# Minibinder mutants against a DUF6894 domain-containing protein

The target was a DUF6894 domain-containing protein from Aureimonas.

Target sequence: MMRFFFDIRDKETLIRDPDGSEFPNLRTACQDATLAARELMAEALLRGKPLGGRAFEIRDANGTLLCTLPFNEAIPIG

Starting binder sequence: MSAEELIKKMEELLEIIKRLGAEPDSSSREIGNAVLEHVEVKSELQKMELSEEQQRRIDELVNQAVEVLRELDRRMKENQ

Predicted complex (target, then binder):
Amino acid sequence: MMRFFFDIRDKETLIRDPDGSEFPNLRTACQDATLAARELMAEALLRGKPLGGRAFEIRDANGTLLCTLPFNEAIPIG
Amino acid sequence: MSAEELIKKMEELLEIIKRLGAEPDSSSREIGNAVLEHVEVKSELQKMELSEEQQRRIDELVNQAVEVLRELDRRMKENQ
């Protein structure tokens, strides 16, 4: 299990994940980020609250950027 | 744009979301962009004075868009 931090990027603003979450690998962490992003998009639809160009930035405990997931890429296909 | 024009835009975006969600080779980015645009249009409508009928139409369009997302999640989990 490795700890991954799911920071949210909005242009120049970065909202850091203070706790992180444990997953066996990066692939699993990115799958979870995709689910989280889809929930945020559903909430945005219901409330009419724009998300803009926000993205998850997934980092390890050393702060190394491992993956970026824009919210508009989080919808599952087929 | 008028409220009626924006509601028509929401209808068009919903049809795009449904079509793309049904196509197995659709781009995640294309569907995602349509969803985010749907949110932007709703945000604009919320600033307007709307009739009860207009509000019902908007609510239905939003609920259908959310249901498409939920159905895509369900299909993905069933296919894993």

All structures and effects on binding were computed, with each outcome resting on a model's judgement of the interface rather than on measurement.

## Contacts with the target's loops and Leu45

In predicted binding, mutating binder glutamate 40 to methionine was a large step backward from the baseline, which was initially the starting design. Glu40, in helix 2, had rested against Pro50 in a target loop. The methionine mutant could not be placed reliably on the target, so its contacts were unknown.

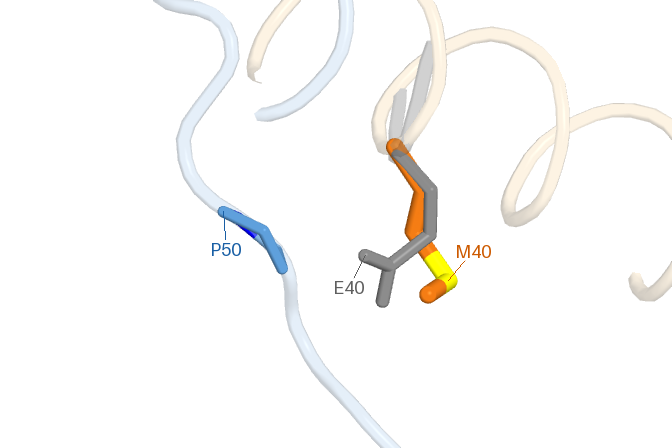
Glutamate 40 to methionine overlaid on the baseline pose near target Pro50, with the old side chain gray, the new one orange and target residues blue. These views use one predicted model apiece and draw its polar contacts as dashes; the text goes by what most predictions agree on, which may be fewer bonds.

Changing glutamate 40 to isoleucine was predicted to leave the binder far less able to bind. Again, no dependable complex emerged. Either a flexible or a branched hydrophobic side chain might have been expected to suit a proline ring, so the Pro50 contact alone did not explain these losses.

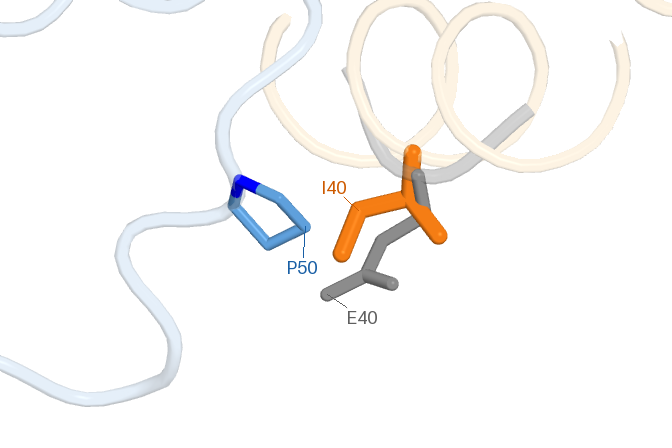
Glutamate 40 to isoleucine overlaid on the baseline pose, with target Pro50.

Together, arginine 29 to lysine and alanine 65 to isoleucine produced much weaker predicted binding. Binder Arg29 had formed a salt bridge with target Glu73, while Ala65, in helix 3, had touched target Leu45. The mutant's placement was uncertain. Lysine kept the positive charge, whereas isoleucine added bulk, making crowding at position 65 a plausible but untested cause.

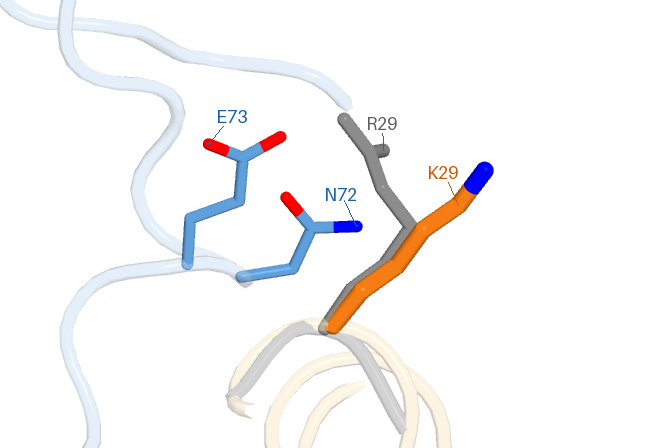
Arginine 29 to lysine overlaid on the baseline pose, with target Asn72 and Glu73.

## The ends and middle of the binding face

With methionine 76 changed to glutamine, the modelled interaction was reinforced, and this mutant became the baseline. Near the end of binder helix 3, methionine had lain against target Pro76. Glutamine kept that contact and added a hydrogen bond to target Arg38. Its amide probably suited this partly charged surface better than a nonpolar side chain of similar length.

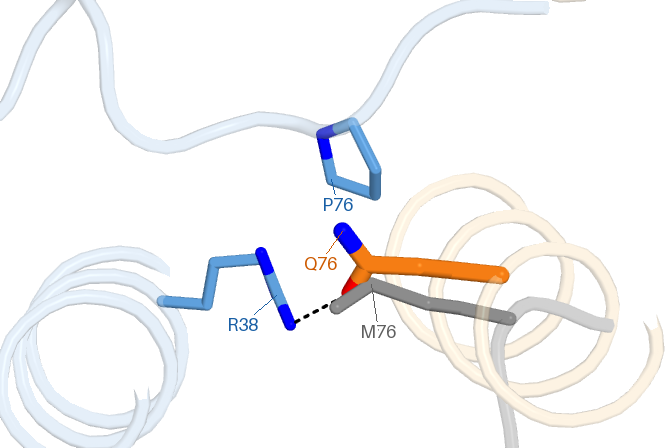
Methionine 76 to glutamine, with target Arg38 and Pro76.

For valine 39 to leucine combined with lysine 42 to histidine, the computed result was a large loss relative to the baseline. Binder Val39 had nestled against target Ala44, Leu45 and Gly48 through Pro50, where a helix gives way to a loop. Leucine retained these contacts and also reached Leu51. Histidine hydrogen-bonded to the target backbone at Leu45, whereas lysine had done so at Leu46, and binder Val62 lost touch with Leu45. The altered shapes may have disturbed a close fit, but neither mutation could be singled out.

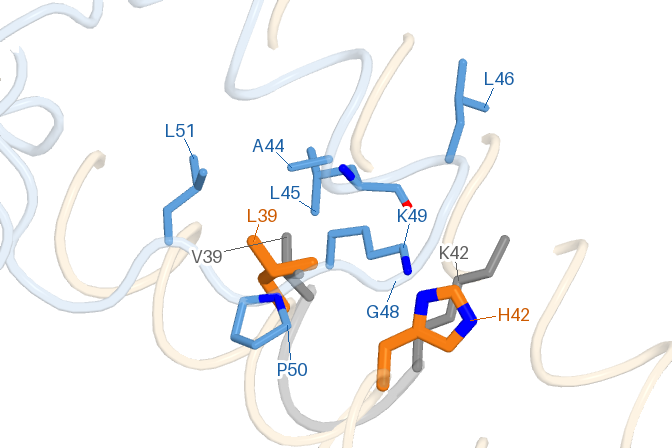
Valine 39 to leucine and lysine 42 to histidine, with target Ala44 to Leu46 and Gly48 to Leu51.

Arginine 29 to asparagine was likely neutral for binding, and the baseline was retained. Asparagine still touched target Glu73 but could not form the salt bridge. Among other shifts, binder Ser28 lost its hydrogen bond to the Glu73 backbone, while binder Leu72 gained contact with target Arg38 and Ile75. The salt bridge therefore seemed dispensable, adding to the suspicion that isoleucine 65 had caused the earlier loss.

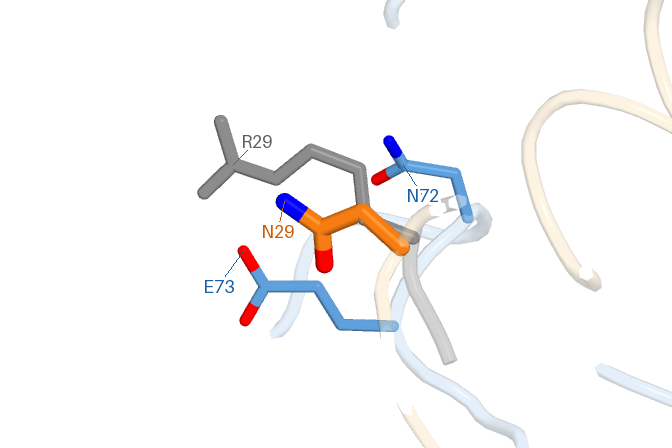
Arginine 29 to asparagine, with target Asn72 and Glu73.

In terms of predicted binding, glutamate 40 to lysine fell far behind the baseline. The original side chain had touched target Pro50, but the mutant had no trustworthy placement. Methionine, isoleucine and lysine all removed a negative charge, suggesting that the carboxylate mattered, although no salt bridge to the target had been modelled for it.

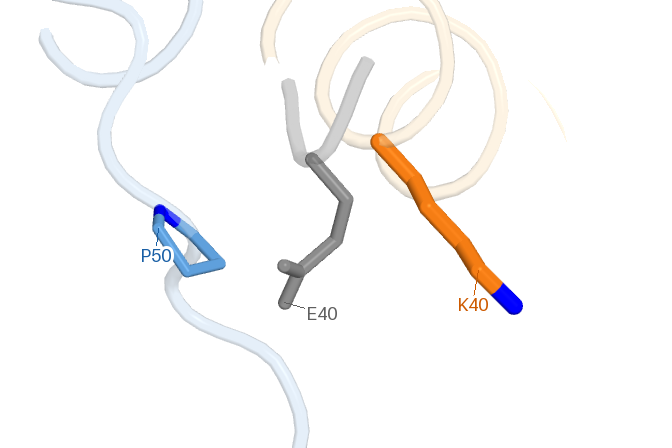
Glutamate 40 to lysine, with target Pro50.

## Helix 3 against the target helix

The valine 62 to threonine mutant was predicted to be better able to bind, and it became the baseline. Valine had contacted target Leu45 and Leu46. Threonine, similar in shape but bearing a hydroxyl, kept only the Leu46 contact, while binder Lys42 gained a hydrogen bond to the Leu45 backbone. A subtle resettling may have helped, but the contacts offered no firm explanation.

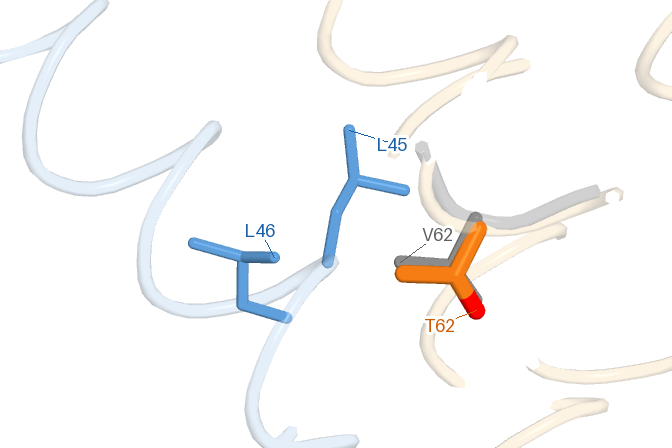
Valine 62 to threonine, with target Leu45 and Leu46.

Leucine 69 to isoleucine left computed binding essentially unaltered and was not carried forward. Binder Leu69 had met a hydrophobic patch of target Met41, Ala42, Leu45 and Ile75. Isoleucine, which branches closer to the backbone, reached only Leu45 and Ile75, and binder Ser28 lost its bond to the target's Glu73 backbone. Partial hydrophobic coverage from this position apparently sufficed.

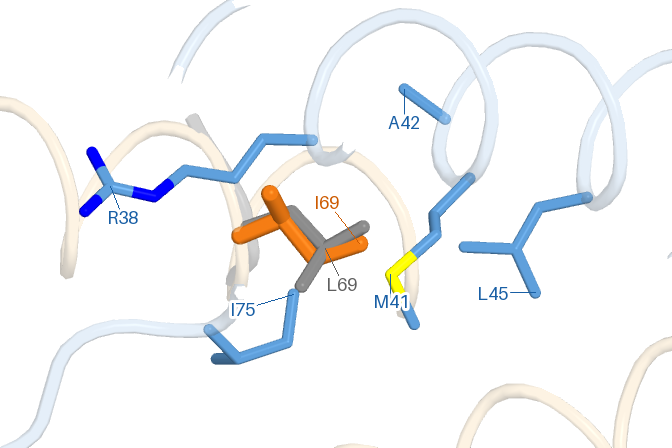
Leucine 69 to isoleucine, with target Arg38, Met41, Ala42, Leu45 and Ile75.

## Polar side chains at the interface

Mutating serine 28 to alanine undermined the predicted interaction. Binder Ser28 had hydrogen-bonded to the backbone of Glu73 and Ile75 in the target's C-terminal loop. Alanine still touched target Glu73 and Ile77 but, lacking a hydroxyl, made neither bond. Since the Glu73 bond had lapsed harmlessly in other mutants, losing the Ile75 bond, or both together, probably mattered more.

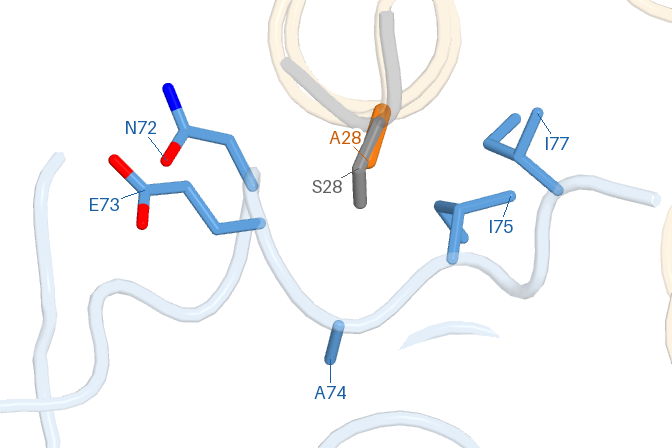
Serine 28 to alanine, with target Asn72 to Ile75 and Ile77.

For lysine 42 to glycine, the modelled result was a loss of binding relative to the baseline. Lysine had touched target Gly48 and bonded to the backbone of Leu45 and Leu46, a good place for a positive charge because carbonyls are exposed at a helix's end. Glycine made no lasting contact, and binder Leu69 lost touch with target Leu45 as Thr62 gained it. Glycine may also have loosened binder helix 2.

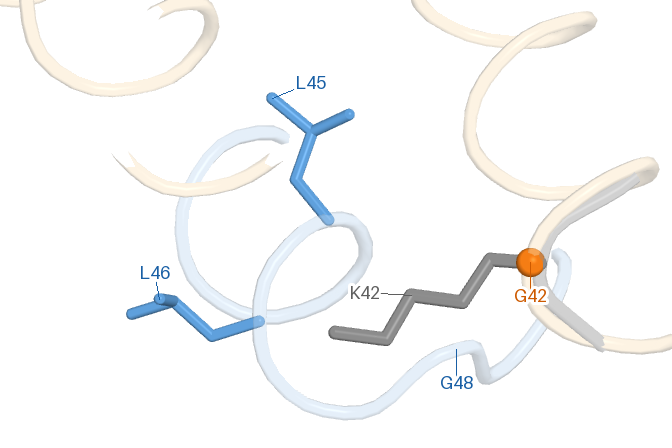
Lysine 42 to glycine, with target Leu45, Leu46 and Gly48.

Arginine 70 to histidine, paired with glutamine 76 to methionine, was likely detrimental to binding. Binder Arg70 had formed a salt bridge with target Glu39, whereas the shorter, mostly uncharged histidine made no persistent contact. Methionine still touched target Pro76 but gave up the hydrogen bond to Arg38, and binder Leu72 lost contact with Pro76. Because position 76 reversed an earlier gain, the cost of histidine itself remained unclear.

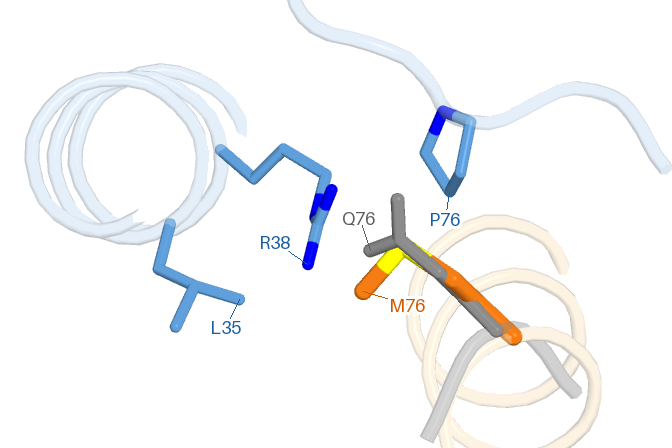
Glutamine 76 to methionine, with target Leu35, Arg38 and Pro76.

In predicted binding, glutamine 46 to asparagine was neither a gain nor a loss, and the baseline stood. The shorter amide preserved the hydrogen bond to the backbone of target Arg47, so either length appeared adequate. Binder Lys42 lost its bond to the target's Leu45 backbone, suggesting that this bond was not essential.

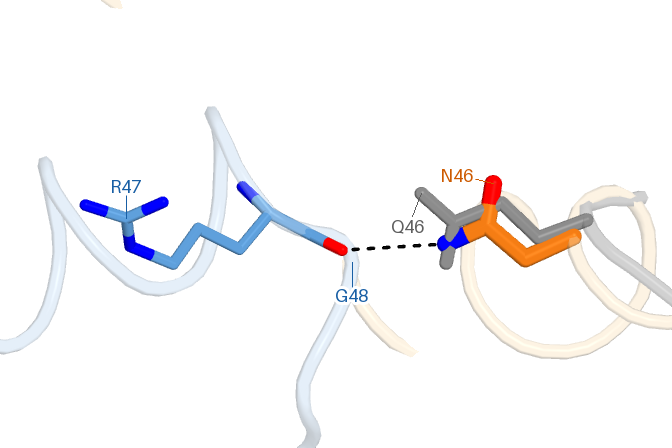
Glutamine 46 to asparagine, with target Arg47 and Gly48.

Combining glutamine 46 to asparagine with arginine 70 to glutamate was expected to leave the binder far less able to bind. No reliable complex was obtained. As asparagine alone had been neutral, the charge reversal was the probable cause. It replaced the salt-bridge partner of target Glu39 with a like charge, in a region where binder Asp73 already lay close to that glutamate.

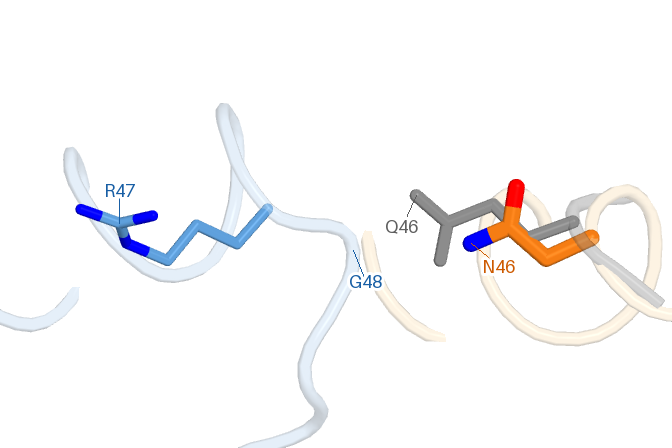
Glutamine 46 to asparagine overlaid on the baseline pose, with target Arg47 and Gly48.

## Helix 2 from position 31 to position 39

Isoleucine 31 to serine, together with valine 35 to isoleucine, produced tighter predicted binding, and both mutations entered the baseline. The smaller serine kept contact with target Ile75 but released Ile77. The larger residue at binder position 35 retained target Met41 and Leu45 and extended to Ile75. In helix 3, Leu69 shifted from target Leu45 and Ile75 toward Arg38, while Leu72 gained Arg38 and Ile75. Redistributing bulk may have improved the fit around Ile75, though the mutations were not tested separately.

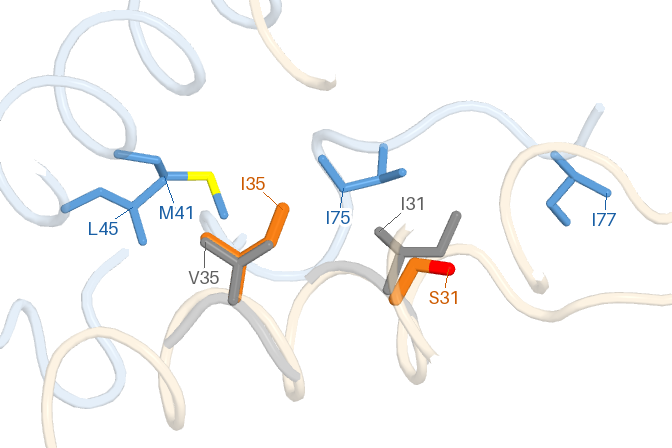
Isoleucine 31 to serine and valine 35 to isoleucine, with target Met41, Leu45, Ile75 and Ile77.

With asparagine 33 changed to serine and valine 39 to phenylalanine, the computed interaction was severely undermined. Binder Asn33 had hydrogen-bonded to target Asn72, and Val39 had fitted where the target helix meets its loop. The mutant could not be positioned with any certainty. Serine may have been too short to bond, or phenylalanine too large to fit. Both mutants that enlarged Val39 fared poorly, but each carried a second mutation.

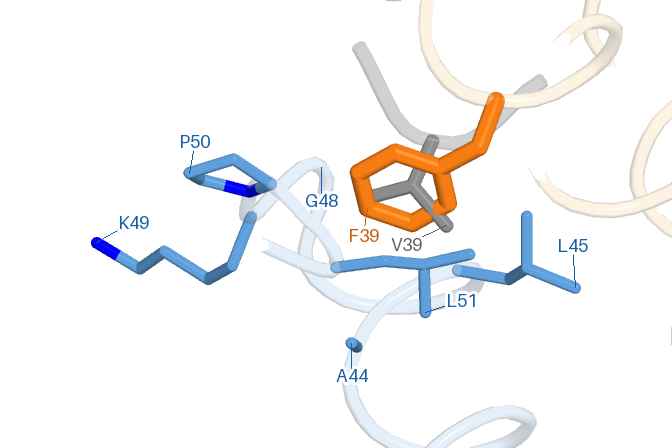
Valine 39 to phenylalanine overlaid on the baseline pose, with target Ala44, Leu45 and Gly48 to Leu51.

## The final design and the target's preferences

The best design combined isoleucine 31 to serine, valine 35 to isoleucine, valine 62 to threonine and methionine 76 to glutamine. It was predicted to bind far better than the starting design, with a confidently modelled interface.

Final binder sequence: MSAEELIKKMEELLEIIKRLGAEPDSSSRESGNAILEHVEVKSELQKMELSEEQQRRIDELTNQAVEVLRELDRRQKENQ

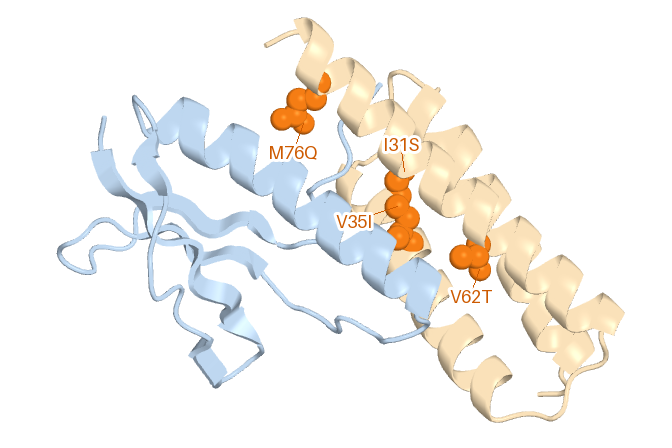
The final complex, with the target pale blue, the binder pale orange and side chains that differ from the start as orange spheres.

The predictions favored a hydrophobic center over target Met41, Ala42, Leu45 and Leu46, supplied by binder Ile35, Leu36, Val39, Val66 and Leu69, with threonine preferred to valine at position 62. Around target Ile75, they favored a small residue at binder position 31 paired with isoleucine at 35.

Among the binder's polar positions, they favored serine at 28 and lysine at 42 for bonding to the target backbone, glutamate at 40 beside target Pro50, arginine at 70 opposite target Glu39, and glutamine at 76 against target Arg38. Binder Asn33 and Asp73 also bonded to target Asn72 and Arg38, respectively, but were never tested alone. Asparagine was tolerated at binder positions 29 and 46, as was isoleucine at 69.

The predictions argued against replacing Glu40, removing the hydrogen-bonding groups at 28 or 42, and placing a negative charge at 70. Less certainly, since the evidence came from double mutants, they also disfavored extra bulk at binder positions 39 and 65.